The target was a NERD domain-containing protein from Flavobacterium: MSNATIDLLDKHLKRKTLKALSLNDNHTKHQLSVEHLINSDKECFDFDNFDKKNCTVDALEFSLDTYYLIEFKDERVYNFSHNWQKTMEIISKVFQSINEIIKLYLKNNISKIEFYSKKIEVVVVFSSLKSTDFNDFKTLQTILTEKYGNFFEIDILNEKMFIEDYLNTNKVGI

The starting design was a minibinder of 64 residues: MTESSRIKQRAIERLTIFIEFATEFIRELQENNGDGSPDDSIDNAKDALENAIEQLEEVIAEPA

The site was mostly helical. Target Met88, Ile91, Phe95, Ile98, Tyr148 and Phe151 formed a hydrophobic surface, with Trp84 toward one end and Lys112, Ile113 and Tyr116 toward the other. The binder lay across it with two helices joined by a loop.

Every structure described here, and every gain, loss or lack of change in binding, was a computational estimate rather than a measurement.

## Variant 1

Binder Lys8 to Tyr was paired with Ala52 to Leu. Lys8, in helix 1, had rested on target Ile113, while Ala52, in helix 2, had grazed target Tyr116. With these replacements made, recognition of the target was predicted to deteriorate. No reliable binding geometry emerged, so crowding by the larger leucine remained only a possibility.

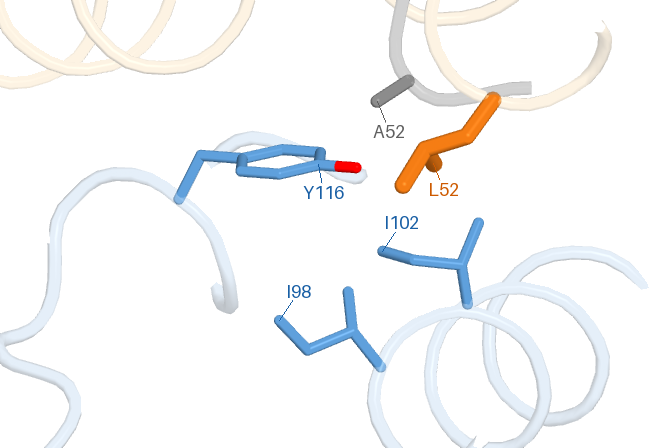
Ala52 to Leu, overlaid on the earlier pose, with the old side chain gray, the new one orange and target Ile98, Ile102 and Tyr116 blue. Each close-up shows one of several predicted models, with close polar atoms joined by dashes; the discussion ignores those that don't recur across predictions.

## Variant 2

Leu15 to Pro and Glu28 to His both fell in helix 1. Leu15 had touched target Tyr116, and Glu28 had met target Trp84 and formed a salt bridge with Lys147. In the model, the pair seemed to hurt binding. The binder could not be placed with confidence. Proline tends to break helices and histidine lacks glutamate's negative charge, so either could have been responsible.

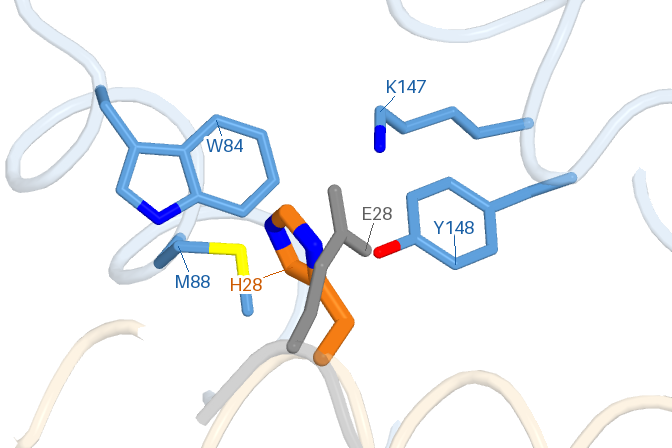
Glu28 to His, overlaid on the earlier pose, with target Trp84, Met88, Lys147 and Tyr148.

## Variant 3

Helix 2 was changed by Ser41 to Met and Asn44 to Ala. Ser41 had scarcely reached target Ser92, and Asn44 had lain against target Gln96. What followed was a predicted enhancement, and both replacements were carried forward. Met41 spanned target Met88, Glu89 and Ser92, while Ala44 made little contact. The longer side chain probably covered more surface, although the two effects were not separated.

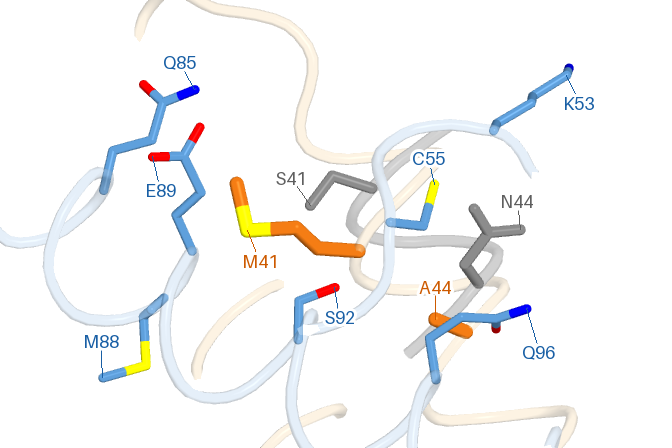
Ser41 to Met and Asn44 to Ala, with target Met88, Glu89, Ser92 and Gln96.

## Variant 4

Ile7 to Glu came with Phe25 to Val. In helix 1, Ile7 had brushed target Ile113 and Ser117, and Phe25 had covered target Met88, Ile91, Ser92 and Phe95. The pair was expected to weaken binding. Val25 no longer reached target Met88 or Ser92, and Glu7 paired with target Lys118 but sat near Glu114. Lost packing and charge repulsion were both plausible causes.

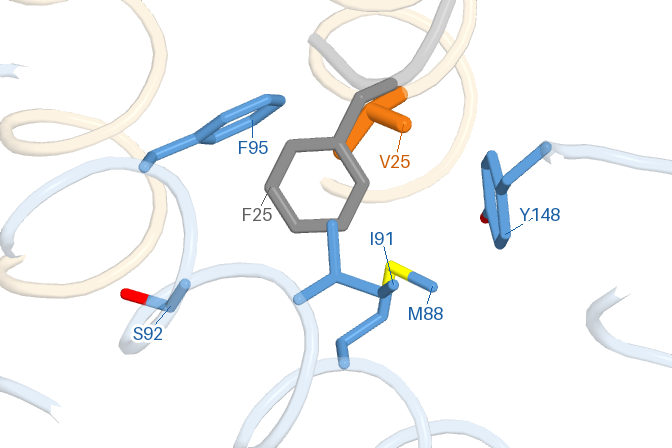
Phe25 to Val, with target Met88, Ile91, Ser92, Phe95 and Tyr148.

## Variant 5

Met41 to Val shortened the side chain lying across target Met88, Glu89 and Ser92. This binder was a weaker predicted hit than the best design so far. Val41 kept only target Ser92, which suggested that reach mattered here.

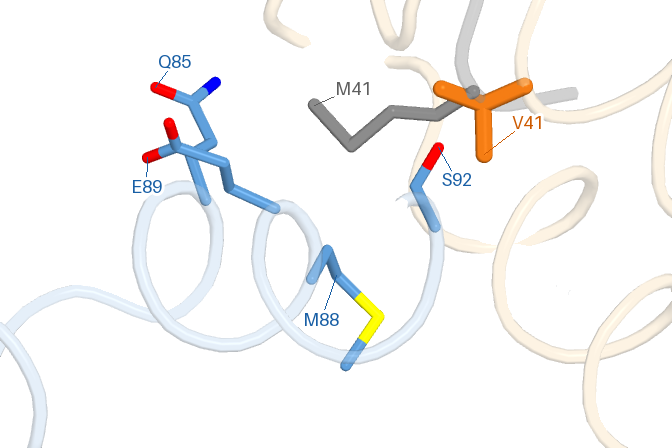
Met41 to Val, with target Gln85, Met88, Glu89 and Ser92.

## Variant 6

Met41 to His altered the same contact, alongside Val59 to Leu, where helix 2 had met target Lys112 and Ile113. With both made, modelled recognition continued about unaltered, and neither was kept. His41 formed a hydrogen bond to target Ser92, perhaps offsetting lost packing, and Leu59 retained valine's partners.

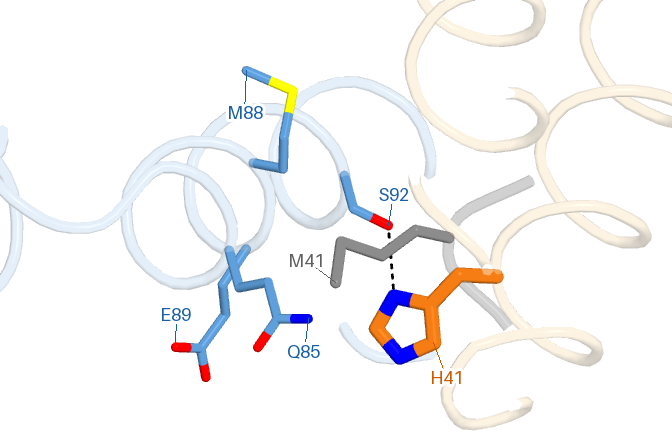
Met41 to His, with target Gln85, Met88, Glu89 and Ser92.

## Variant 7

Ala11 to Trp enlarged a helix 1 residue that had sat against target Ile113, Tyr116 and Ser117. The replacement appeared to hurt predicted binding severely. No dependable pose was obtained. The helix probably approached the target too closely here to accommodate an indole ring.

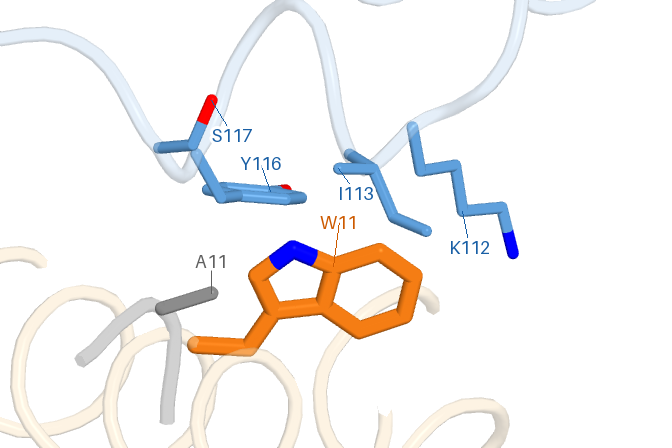
Ala11 to Trp, with target Lys112, Ile113, Tyr116 and Ser117.

## Variant 8

The binder's loop was changed by Pro38 to Phe, at a position with no lasting target contact. The computed consequence was better binding, and the replacement was kept. Phe38 lay against target Trp84 and Gln85, so its ring probably extended the interface onto surface that proline had left uncovered.

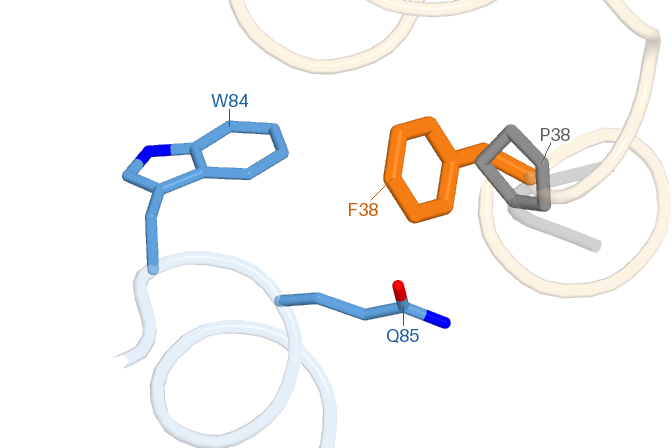
Pro38 to Phe, with target Trp84 and Gln85.

## Variant 9

Gln55 to Ala trimmed a helix 2 residue that had touched target Lys112 and Tyr116 and hydrogen bonded to the latter. It was expected to improve binding greatly, and it joined the best design so far. Ala55 kept both neighbours without the hydrogen bond, while binder Phe18 gained contact with target Tyr116. A small, helix-favoring residue may have let the binder settle more comfortably, outweighing the lost polar contact.

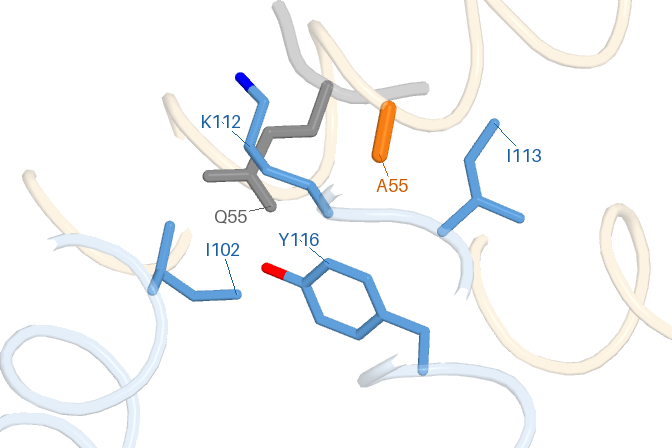
Gln55 to Ala, with target Ile102, Lys112, Ile113 and Tyr116.

## Variant 10

Ala45 to Leu and Glu54 to Ala were made in helix 2. Ala45 had touched target Phe95, and Glu54 had formed a salt bridge with target Lys112. The resulting binder was modelled as comparable to the best design so far and was set aside. Leu45 added target Ser92, while Ala54 lost the bridge. The effects may have cancelled, or both may have been small.

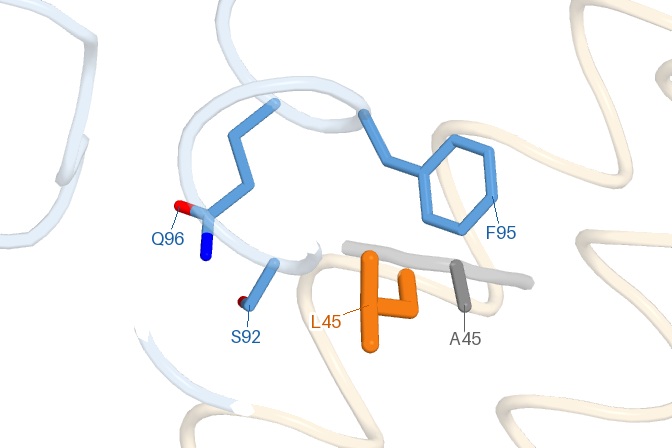
Ala45 to Leu, with target Ser92, Phe95 and Gln96.

## Variant 11

Ala22 to Leu enlarged a helix 1 residue touching target Phe95. Once it was made, predicted recognition stayed much the same, and the variant was not adopted. Leu22 still met only target Phe95, so the added bulk apparently found little more to cover.

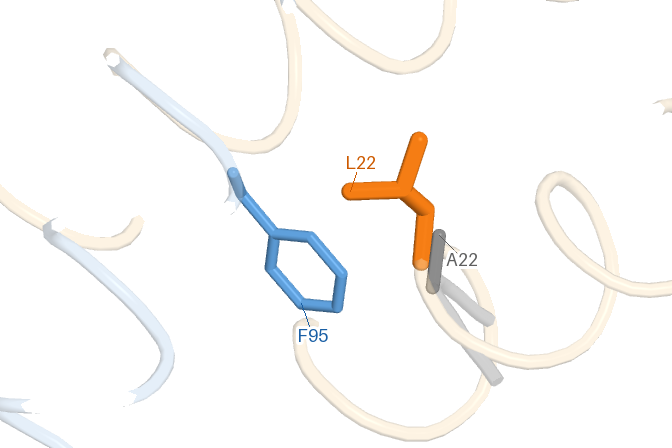
Ala22 to Leu, with target Phe95.

## Variant 12

Asp47 to His accompanied Val59 to Leu in helix 2. Asp47 had only skimmed target Asn99, and Val59 had rested on target Ile113. The pair seemed neutral for computed binding and was not retained. His47 leaned on target Asn99 and Leu59 stayed on target Ile113, suggesting some tolerance at both positions.

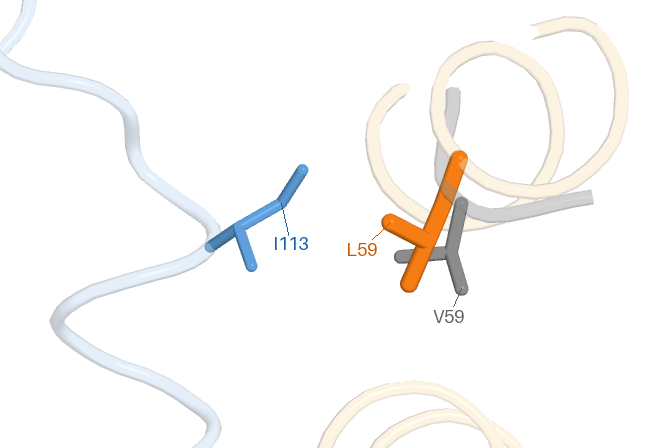
Val59 to Leu, with target Ile113.

## Variant 13

The binder was changed by Glu28 to Arg and Asp47 to Glu. Glu28 had touched target Met88 and paired with Lys147, while Asp47 had lain at the fringe of target Asn99. No net effect was predicted, and neither was kept. Arg28 met target Trp84 and Met88 but brought positive charge near Lys147. Glu47 gained a salt bridge to target Lys103, possibly compensating.

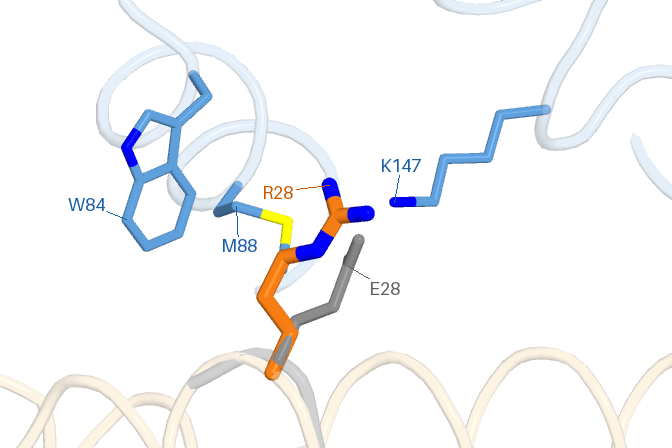
Glu28 to Arg, with target Trp84, Met88 and Lys147.

## Variant 14

Ile17 to Met and Phe21 to Tyr lay a turn apart in helix 1. Ile17 had contacted target Asn150 and Phe151, and Phe21 had contacted target Lys147, Tyr148 and Phe151. They were expected to leave binding about as it was, and were not carried forward. Both new residues still met target Phe151, and Tyr21 also touched target Phe95 and Tyr148. Similar side chains probably supplied similar packing.

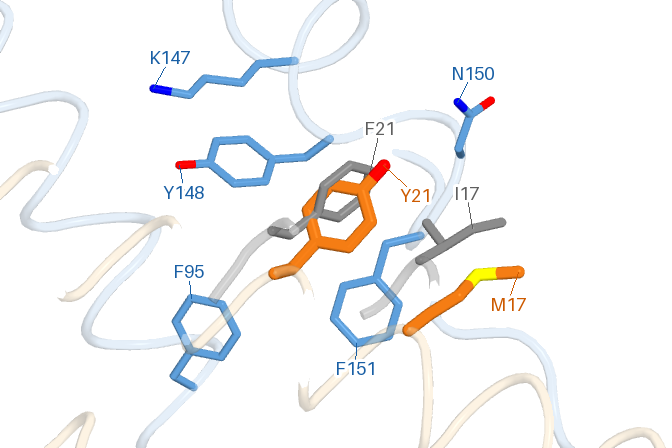
Phe21 to Tyr and Ile17 to Met, with target Phe95, Lys147, Tyr148, Asn150 and Phe151.

## Variant 15

Arg14 to Trp was combined with Phe18 to Asp in helix 1. Arg14 had hydrogen bonded to the backbone of target Tyr116 and Lys118, and Phe18 had nestled among target Phe95, Ile98, Tyr116, Phe151 and Phe152. This binder was a far weaker predicted hit than the best design so far. Both new residues contacted only target Tyr116, Asp18 with a hydrogen bond. Losing the backbone bonds and placing a charge against a hydrophobic patch were both likely costs.

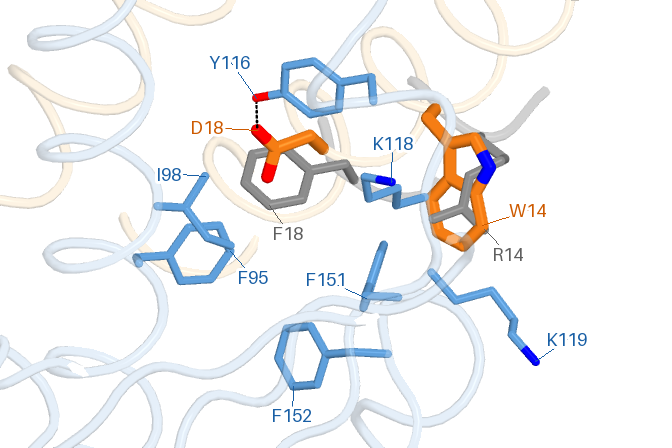
Arg14 to Trp and Phe18 to Asp, with target Phe95, Ile98, Tyr116, Lys118, Phe151 and Phe152.

## Variant 16

Ile17 to Ser came with Ala48 to Thr. Ile17 had covered target Asn150 and Phe151, while Ala48, in helix 2, had touched target Phe95 and bonded through its backbone to target Asn99. With both in place, recognition was predicted to deteriorate. Ser17 hardly reached target Phe151, and Thr48 hydrogen bonded to the backbone of target Phe95. Lost hydrophobic contact or poorer helix formation may have outweighed that bond.

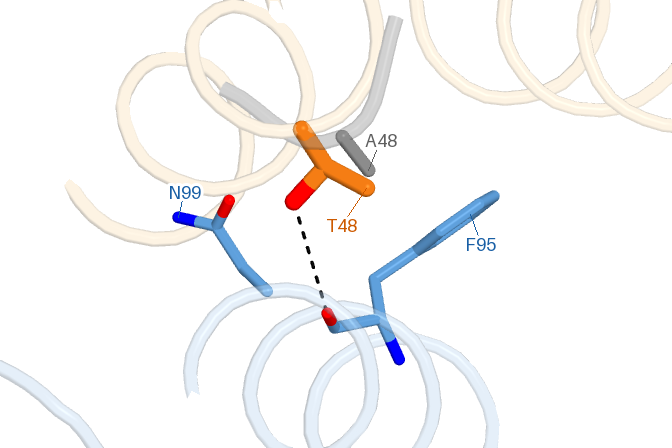
Ala48 to Thr, with target Phe95 and Asn99.

## Variant 17

Arg14 to Phe and Val59 to Tyr introduced two rings. Arg14 had held the backbone of target Tyr116 and Lys118, and Val59 had touched target Ile113. The pair seemed to hurt modelled binding. The pose shifted, with Phe14 against target Phe115, Tyr116, Ile120 and Phe151, and Tyr59 bonded to the backbone of target Ile113. The new packing may not have repaid arginine's hydrogen bonds, though tyrosine's bulk could also have contributed.

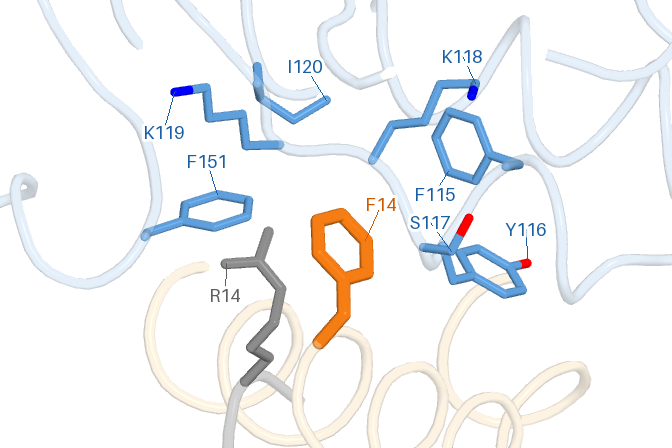
Arg14 to Phe, with target Phe115, Tyr116, Lys118, Ile120 and Phe151.

## Variant 18

The binder was changed by Met41 to Glu, where methionine had spanned target Met88, Glu89 and Ser92. What followed was a predicted impairment. Glu41 kept contact with target Ser92 but lay near Glu89, so repulsion probably compounded the loss of packing.

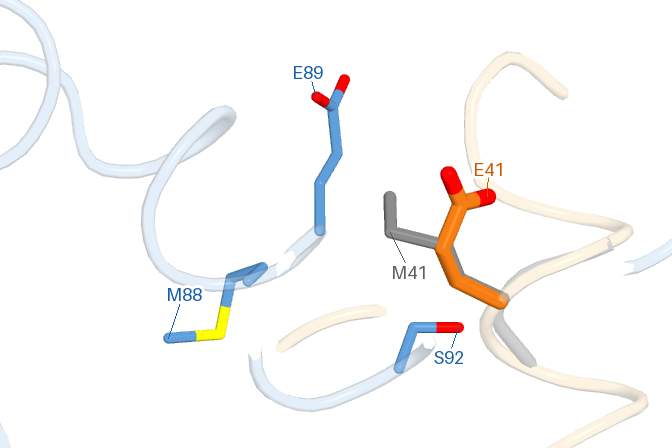
Met41 to Glu, with target Met88, Glu89 and Ser92.

## Variant 19

Phe21 to Leu was paired with Ala22 to Leu. Phe21 had rested on target Lys147, Tyr148 and Phe151, and Ala22 on target Phe95. The pair was expected to improve binding, and both were kept. Leu21 touched target Tyr148 and Phe151, and Leu22 remained on target Phe95. Since Ala22 to Leu alone had been neutral, the gain probably came from Leu21 or the combination. The contacts did not clearly explain it.

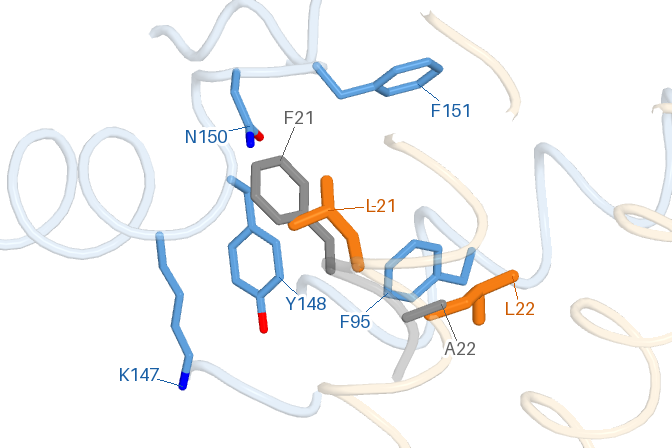
Phe21 to Leu and Ala22 to Leu, with target Phe95, Lys147, Tyr148, Asn150 and Phe151.

## What the predictions favored

The overall best design carried Leu21, Leu22, Phe38, Met41, Ala44 and Ala55. Its interface was modelled with confidence, and it was predicted to bind far better than the start.

Its sequence was: MTESSRIKQRAIERLTIFIELLTEFIRELQENNGDGSFDDMIDAAKDALENAIEALEEVIAEPA

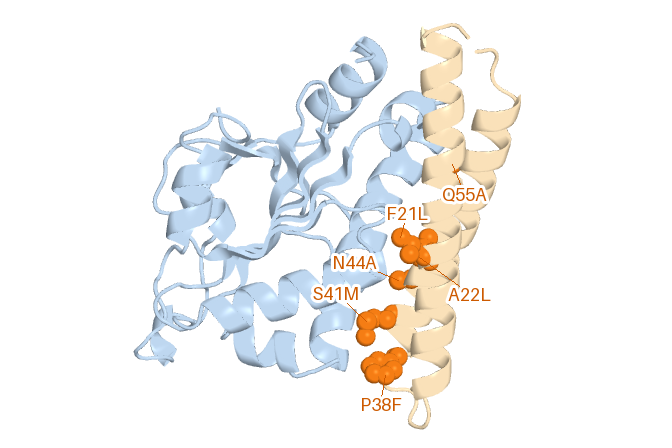
The whole final complex, with the target pale blue, the binder pale orange and side chains that differ from the start as orange spheres.

The predictions favored a hydrophobic core on helix 1, with binder Phe18 and Phe25 around target Phe95, supported by Leu15, Ile17, Leu21 and Leu22. Beside it, binder Arg14 supplied hydrogen bonds to the target backbone. Most of this evidence came from paired replacements, so individual contributions remained uncertain.

Single replacements gave clearer preferences: alanine at binder positions 11 and 55, near target Tyr116, an aromatic ring at 38, against target Trp84, and a long, uncharged side chain at 41, beside target Glu89. Binder positions 47 and 59 appeared to tolerate modest changes.

The predictions disfavored a bulky residue at 11 and a short or acidic one at 41. Less directly, they argued against proline within helix 1, an aromatic ring in place of Arg14, and small or polar residues in the hydrophobic core.